Substitutions in a nanobody directed at an FCP1 homology domain

The target is an FCP1 homology domain-containing protein from an unclassified member of the Elusimicrobiota, and the sequence used may be a single domain of it. The site lies where two helices meet neighbouring strands and loops. The binder is a nanobody (VHH). All structures and outcomes below are predictions from a structural model, and none has been verified by experiment.

Target sequence: MNIAIDIDDTVTAMPEFFKALTETFAKKGHQVHIVTSRAEVGENRKKTIEELSGLGVVFHKLYFLPTQSIAEETCPHQELDWYNKYLHQKVAYCLQNDISVYFDDDPKVIELFKKFAPKIKILQPVK

Starting nanobody: EVQLVESGGGVVQPGGSLRLSCVASRISIKYDSMAWYRQTPGNQRDWLATITHTGITNYADSVKGRFTVSRDNAKNTVYLQMNSLRPEDTALYYCRDETNGYWGQGTLVTVSS

The two are predicted to dock like this:
């Protein structure tokens, strides 16, 4: 199966747990995606890869959310406000990539998944 | 510019072996998950094998037990050892940097008697 994980306040809140989880999932033949709202500017992609690797997190794909202007242009739910259109890009990515389980700490993101991708299991790490 | 260059393709008889190489330039693959795909005419590229930056490997059922992916980070290179080749393994073989989304140009493998 394919899983997706947010970085800030998800992996970074529980790095030892996500190290163990991602190692185990990769060994079982599952795909691990990292989905982040960090800005893809300068060396941020390279630094993000180095940070995750330094935490021992095993990942196959890394996706930075497109900009707010792209979200406004491409969101299939134009009734959403600008910020929810931006966050909905996490939902869109997970649907496009057949993500079965998604981890995120953000309640707004969780609400978007409940509404627009109810078959995707959402897990909110609290530790 | 970033390049992934595959080599080692050729013509081999059924039951034979080939070793493919993928050399990356202008990017370090040390921290990346790397993969091999193949494509027959008129079809999508099929995933074959993945190797993570920590050396964890996974294989498609069609090649499990016959193909082995490995890496040599000092040479910035990924390999695919292909054993017990069959006519249905005839394809264009691609290397991919899964983490960054770069593709190689492909190397042709032909298995025929």
């Amino acid at each position: 199966m394919n899983i997706a994980i947010d970085i800030d306040d998800t992996v970074t809140a529980m790095p030892e747990f996500f190290k163990a989880l991602t190692e185990t999932f990769a060994k079982k033949g599952h795909q691990v995606h990292i989905v982040t709202s960090r800005a893809e500017v300068g060396e941020n992609r390279k630094k993000t890869i180095e940070e995750l690797s330094g935490l021992g997190v095993v990942f196959h794909k890394l996706y930075f959310l497109p900009t707010q202007s792209i979200a406004e242009e491409t969101c299939p739910h134009q009734e959403l406000d600008w910020y929810n259109k931006y966050l909905h890009q996490k939902v869109a990515y997970c649907l496009q990539n057949d993500i079965s389980v998604y981890f995120d700490d953000d309640p707004k993101v969780i609400e978007l998944f409940k509404k627009f991708a109810p078959k995707i299991k959402i897990l909110q790490p609290v530790k | 510019e970033v390049q992934l260059v595959e080599s080692g393709g050729g013509v081999v008889q059924p039951g034979g072996s080939l070793r493919l190489s993928c050399v990356a330039s202008r990017i370090s693959i040390k921290y990346d998950s790397m993969a091999w795909y193949r494509q027959t005419p008129g079809n999508q590229r099929d995933w074959l094998a993945t190797i993570t930056h920590t050396g964890i490997t996974n294989y498609a059922d069609s090649v499990k037990g016959r193909f082995t992916v490995s890496r040599d980070n000092a040479k910035n290179t990924v390999y695919l050892q292909m054993n017990s080749l069959r006519p249905e393994d005839t394809a264009l073989y691609y290397c991919r940097d899964e983490t960054n989304g770069y593709w190689g140009q492909g190397t042709l493998v032909t298995v025929s008697s």

Residues are numbered sequentially along each chain, not by an antibody scheme, and all substitutions are in the nanobody. Each mutant is compared with the parent sequence, meaning the best design up to that point. The starting nanobody has no dependable placement on the target.

1. H53N, in CDR2, makes the nanobody much more likely to bind, by the model. With histidine there is no settled complex, whereas Asn53 hydrogen-bonds to the backbone of target Val57 and Phe59 and rests against Phe59. A short amide can both donate and accept hydrogen bonds, which probably suits this exposed stretch of main chain. The mutant becomes the parent sequence.

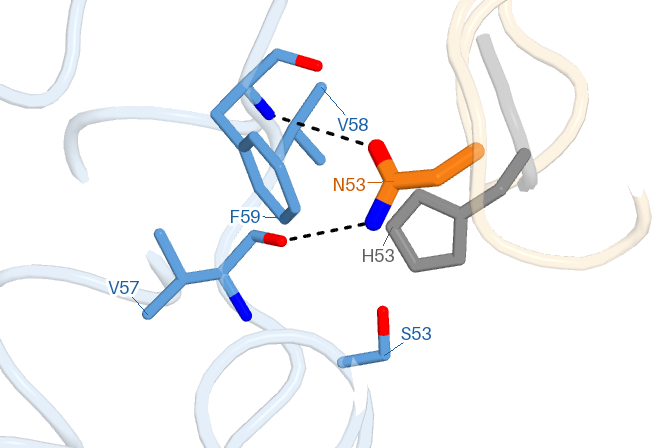
H53N beside target Ser53, Val57, Val58 and Phe59, with the old side chain in gray, the new one in orange and target residues in blue. Throughout, dashed lines are the polar contacts of just the one model drawn; the text follows the consensus of the predictions, so the two can differ.

2. The CDR2 mutant I56R is far less likely to bind, by the model, and is discarded. Ile56 lies against target Ala26, Lys27 and Val58, and with arginine the nanobody cannot be placed reliably. A long, charged side chain is probably a poor replacement on this largely aliphatic patch, especially beside a lysine.

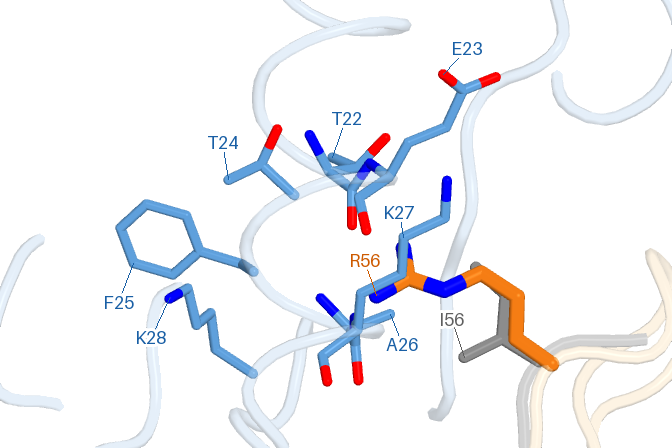
I56R laid onto the parent's pose, near target Glu23, Ala26, Lys27 and Lys28.

3. G101D, in CDR3, leaves the predicted likelihood of binding essentially unchanged. Neither glycine nor aspartate makes lasting contact with the target, so the added charge appears to have nothing to act on. Gly101 is retained.

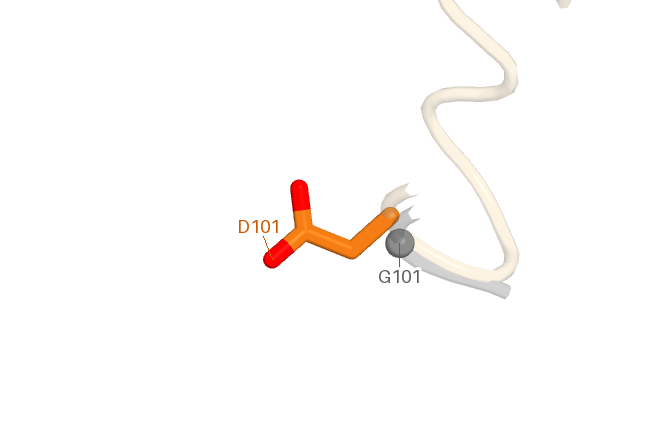
G101D, with no target residue close enough to be drawn.

4. With T99F, in CDR3, the model finds binding more likely. Like the threonine, Phe99 touches target Ile49 and Phe59 and hydrogen-bonds through its backbone to Arg45, but it gives up the threonine's side-chain and main-chain bonds to the His60 backbone. Elsewhere, nanobody Tyr37 gains a hydrogen bond to target Lys61, nanobody Thr50 and Asn58 engage His60, and nanobody Asn100 loses its bond to Arg45. The ring probably covers the hydrophobic patch more fully, although these rearrangements may also contribute. T99F is carried forward.

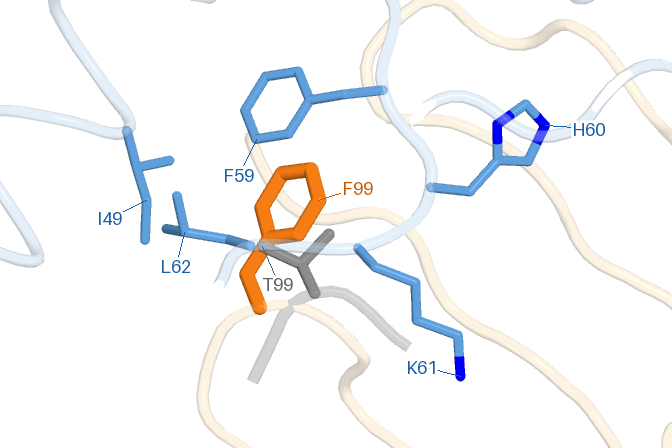
T99F with target Ile49, Phe59, His60, Lys61 and Leu62.

5. F99Y is about as likely to bind as the parent sequence, by the model. Tyr99 preserves the phenylalanine's contacts, reaches target Leu62 and adds a hydrogen bond to the Phe59 backbone. The additions bring no clear gain, which suggests that the shared aromatic ring is what matters. Phe99 stays.

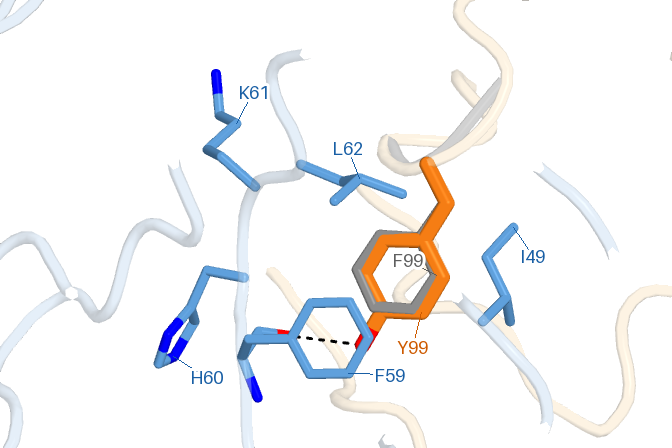
F99Y with target Ile49, Phe59 and Leu62.

6. The model rates N53R much less likely to bind. Asn53 had bonded to the main chain of target Val57 and Phe59, and the arginine mutant finds no consistent position. Arginine has hydrogen-bond donors, but probably carries them too far out for such a close approach. The substitution is dropped.

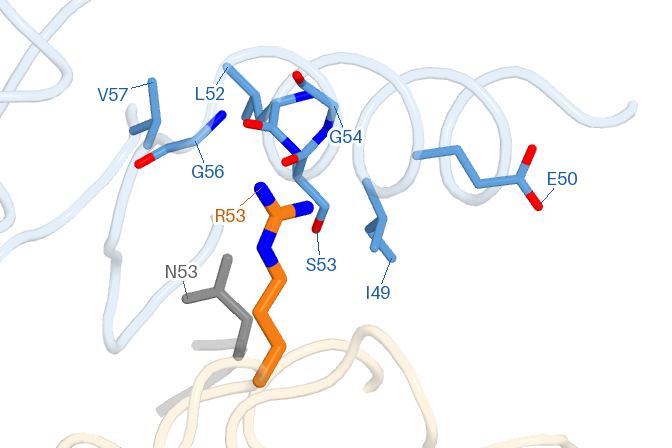
N53R laid onto the parent's pose, near target Ile49, Glu50, Ser53 and Val57.

7. N53T also makes binding far less likely in the model, and is not kept. The complex that Asn53 supports through target Val57 and Phe59 is no longer well defined. Being small and polar is evidently insufficient: the shorter, branched threonine presumably cannot reproduce the reach and geometry of the amide.

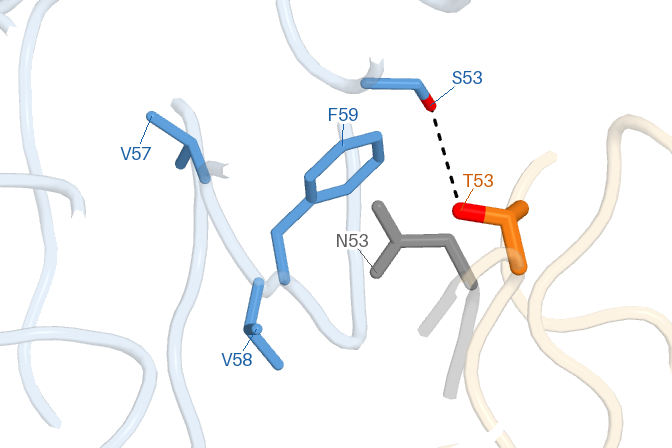
N53T with target Ser53, Val57, Val58 and Phe59.

8. In CDR1, D32W sharply lowers the predicted likelihood of binding. Asp32 only grazes target Ile49, and with tryptophan the placement of the nanobody becomes uncertain. So slight a contact does not explain the result, though the large ring may crowd the interface or disturb the loop. Asp32 remains.

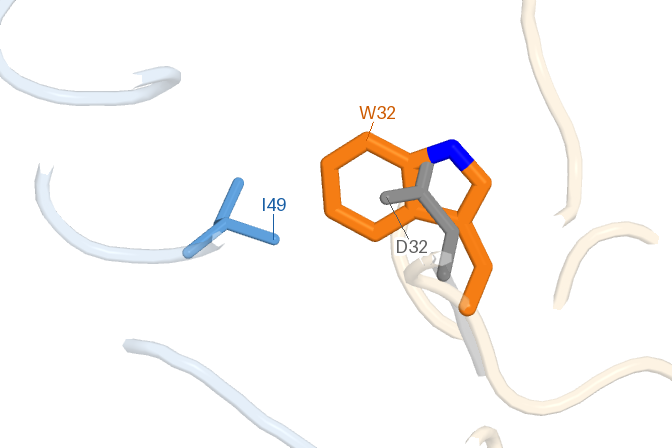
D32W near target Ile49.

9. G55D, in CDR2, is more likely to bind, by the model. Neither residue touches the target consistently, so direct contacts do not account for the gain. An effect on the shape of the loop between nanobody Asn53 and Ile56 is one possibility. The parent sequence now carries H53N, G55D and T99F.

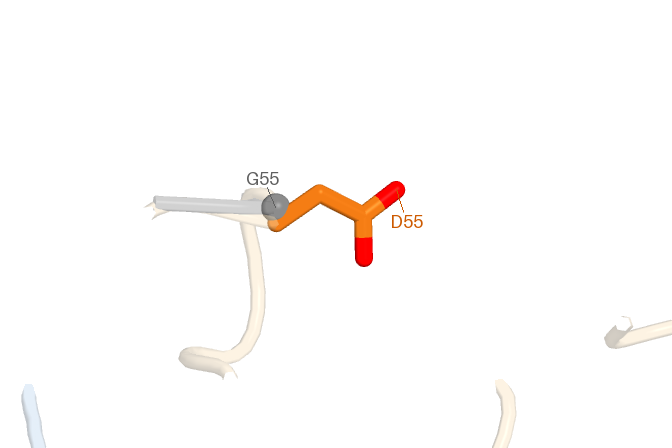
G55D, with no target residue within drawing distance.

10. Repeated on this new parent, N53T is again much less likely to bind, by the model. Nanobody Asn53 here hydrogen-bonds to target Ser53 as well as to the Val57 and Phe59 backbone, while threonine leaves the complex unresolved. The preference for asparagine thus holds with or without Asp55, and Asn53 is kept.

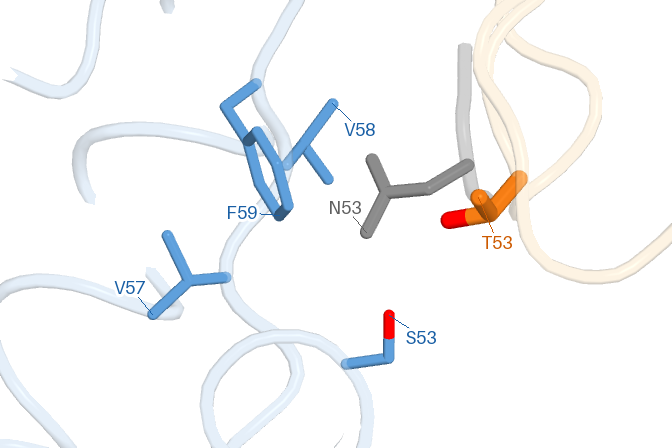
N53T in the Asp55 background, with target Ser53, Val57, Val58 and Phe59.

11. For F99R, the predicted likelihood of binding falls steeply. In this parent Phe99 contacts target Ile49, Phe59, Lys61 and Leu62, with its backbone bonded to Arg45, but the mutant has no trustworthy placement. Arginine removes the aromatic ring and brings positive charge near Arg45 and Lys61, both plausible costs. It is rejected.

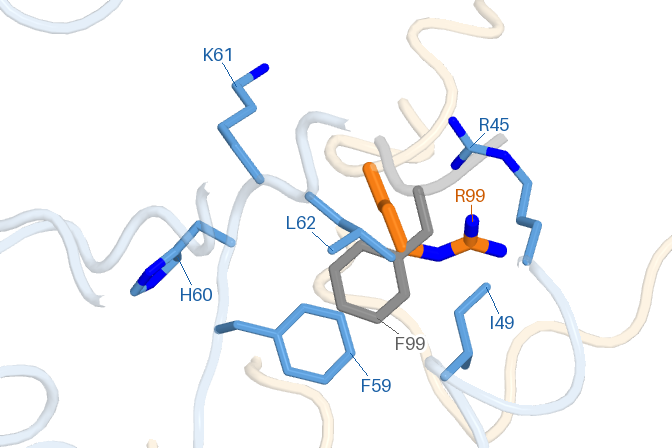
F99R with target Arg45, Ile49, Phe59, Lys61 and Leu62.

12. I56Y is far less likely to bind than the parent sequence, by the model. Tyr56 keeps the isoleucine's contacts with target Ala26, Lys27 and Val58 and extends to Glu23, so the contacts alone do not explain the decline. Taken with I56R, the result suggests that a compact aliphatic side chain fits better than a larger one. Ile56 is retained.

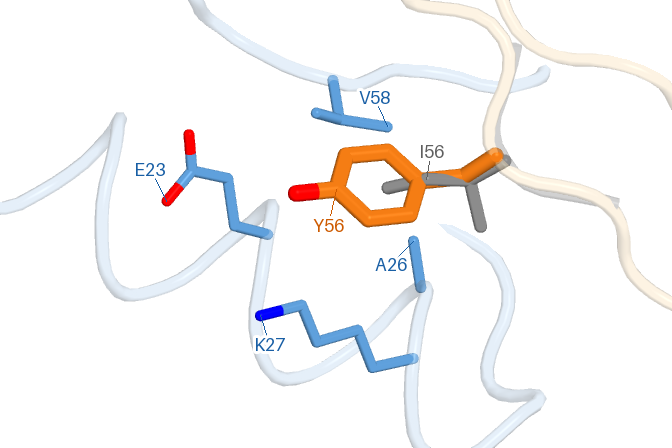
I56Y with target Glu23, Ala26, Lys27 and Val58.

13. The CDR2 substitution N58D makes binding much less likely, by the model. Asn58 hydrogen-bonds to the target's Ala26 backbone and to His60, whereas Asp58 touches Gly29 and bonds to Gln31 instead. Nanobody Ser33 also shifts its hydrogen bond from the backbone of target Phe59 to that of His60. A carboxylate cannot donate to a backbone carbonyl, which may be why the near-identical shape does not preserve the original pairing. The parent sequence is unchanged.

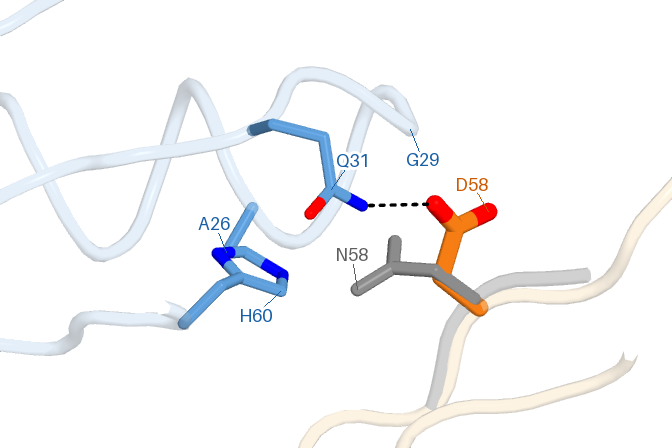
N58D with target Ala26, Gly29, Gln31 and His60.

14. By the model, N53Y is much less likely to bind. The bonds from nanobody Asn53 to target Ser53, Val57 and Phe59 give way to an ill-defined complex. Tyrosine joins histidine, arginine and threonine in pointing to a need for the particular size and bonding pattern of asparagine. The mutant is set aside.

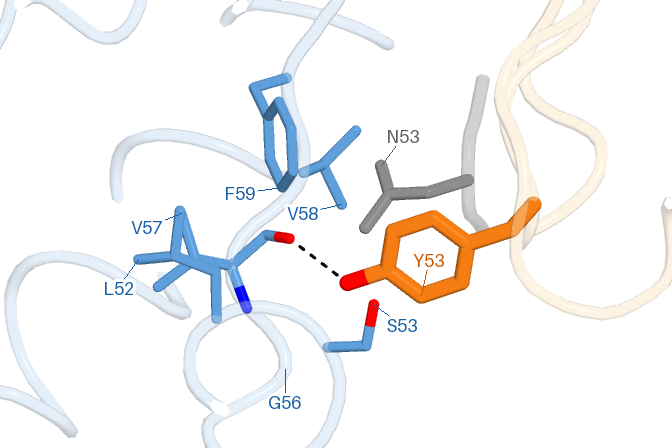
N53Y with target Ser53, Gly56, Val57, Val58 and Phe59.

15. S33K, in CDR1, greatly reduces the modelled likelihood of binding. Ser33 hydrogen-bonds to the target's Phe59 backbone and sits against His60, and with lysine no stable arrangement emerges. The position probably lies too close to the target for a long side chain, and a positive charge near target Lys61 may add to the cost. Ser33 stays.

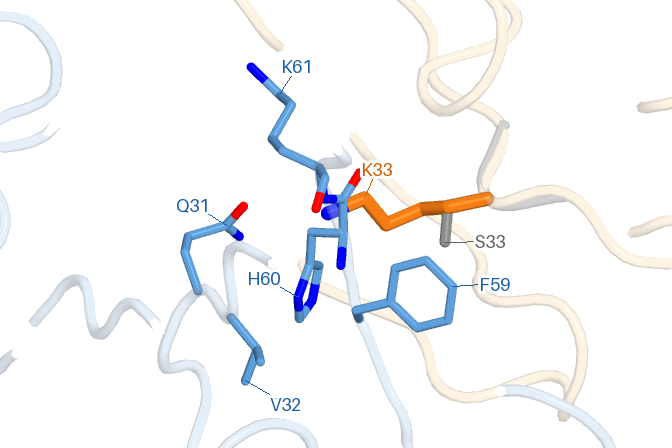
S33K laid onto the parent's pose, near target Gln31, Phe59, His60 and Lys61.

16. The model finds the CDR2 mutant T54L more likely to bind. Thr54 touches only target Val58, while Leu54 also covers Ser53 and Gly56. Nanobody Ile56 now reaches target Glu23, and the hydrogen bond from nanobody Ser33 moves from the Phe59 backbone to that of His60. The longer nonpolar side chain probably lies more fully across this shallow surface. T54L enters the parent sequence.

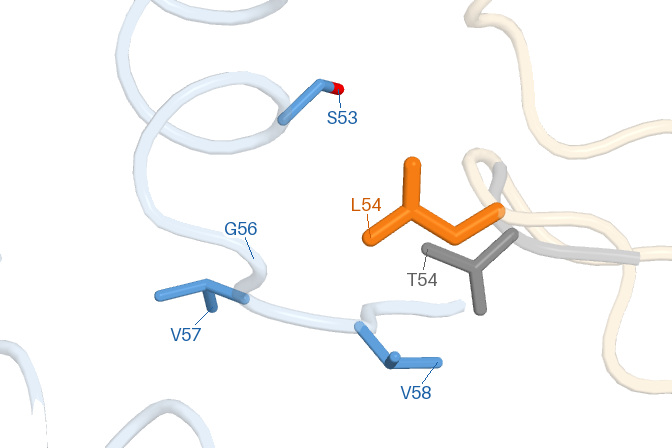
T54L with target Ser53, Gly56, Val57 and Val58.

17. F99D is far less likely to bind, by the model, and is not adopted. Phe99 here spans target Ile49 and Phe59 through Leu62, and the aspartate mutant cannot be positioned with confidence. Although Arg45 and Lys61 are nearby, a negative charge fares poorly just as a positive one does, which suggests that this patch chiefly rewards nonpolar coverage.

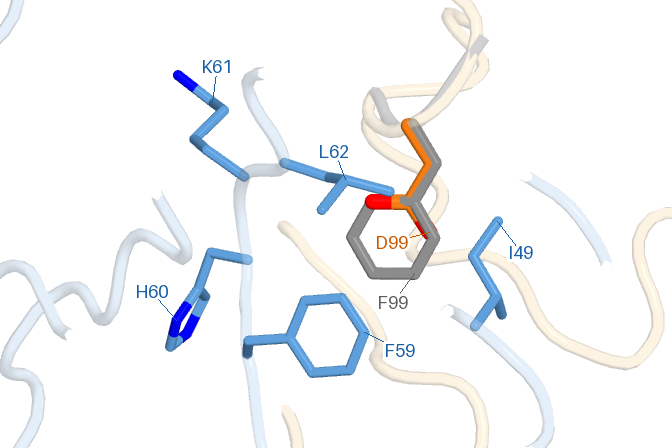
F99D laid onto the parent's pose, near target Ile49, Phe59, His60, Lys61 and Leu62.

The best design overall is mutant 16, which combines H53N, T54L, G55D and T99F. By the model, it is much more likely to bind than the starting nanobody and has a well-defined interface.

Final nanobody: EVQLVESGGGVVQPGGSLRLSCVASRISIKYDSMAWYRQTPGNQRDWLATITNLDITNYADSVKGRFTVSRDNAKNTVYLQMNSLRPEDTALYYCRDEFNGYWGQGTLVTVSS

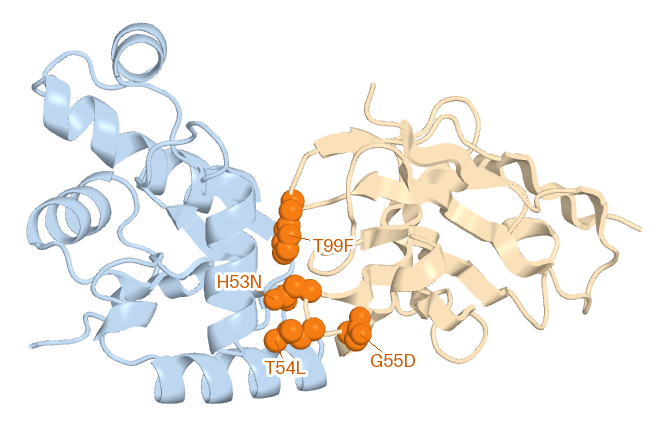
The final complex, with the target in pale blue, the nanobody in pale orange and the side chains that differ from the start as orange spheres.

The predictions favor a binder that pairs short polar side chains with the target's main chain from Val57 to His60 and covers the nonpolar surface on either side. On the nanobody, they favor asparagine at 53, facing the Val57 and Phe59 backbone, and at 58, linking Ala26 and His60, with a small serine at 33. Position 99 does best with an aromatic ring, phenylalanine or tyrosine, over target Ile49 and Phe59. Leucine at 54 and isoleucine at 56 suit the surface around target Val58, and aspartate at 55 is favored without any direct contact. Nanobody Tyr31, Thr50, Thr52 and Glu98 also touch the target but are untested, as is Arg96, which sits near the like charge of target Lys61.

The predictions argue against histidine, arginine, threonine or tyrosine at 53, larger side chains at 32, 33 and 56, aspartate at 58, and a charge of either sign at 99. Reaching additional target residues does not in itself make a design more likely to bind in the model.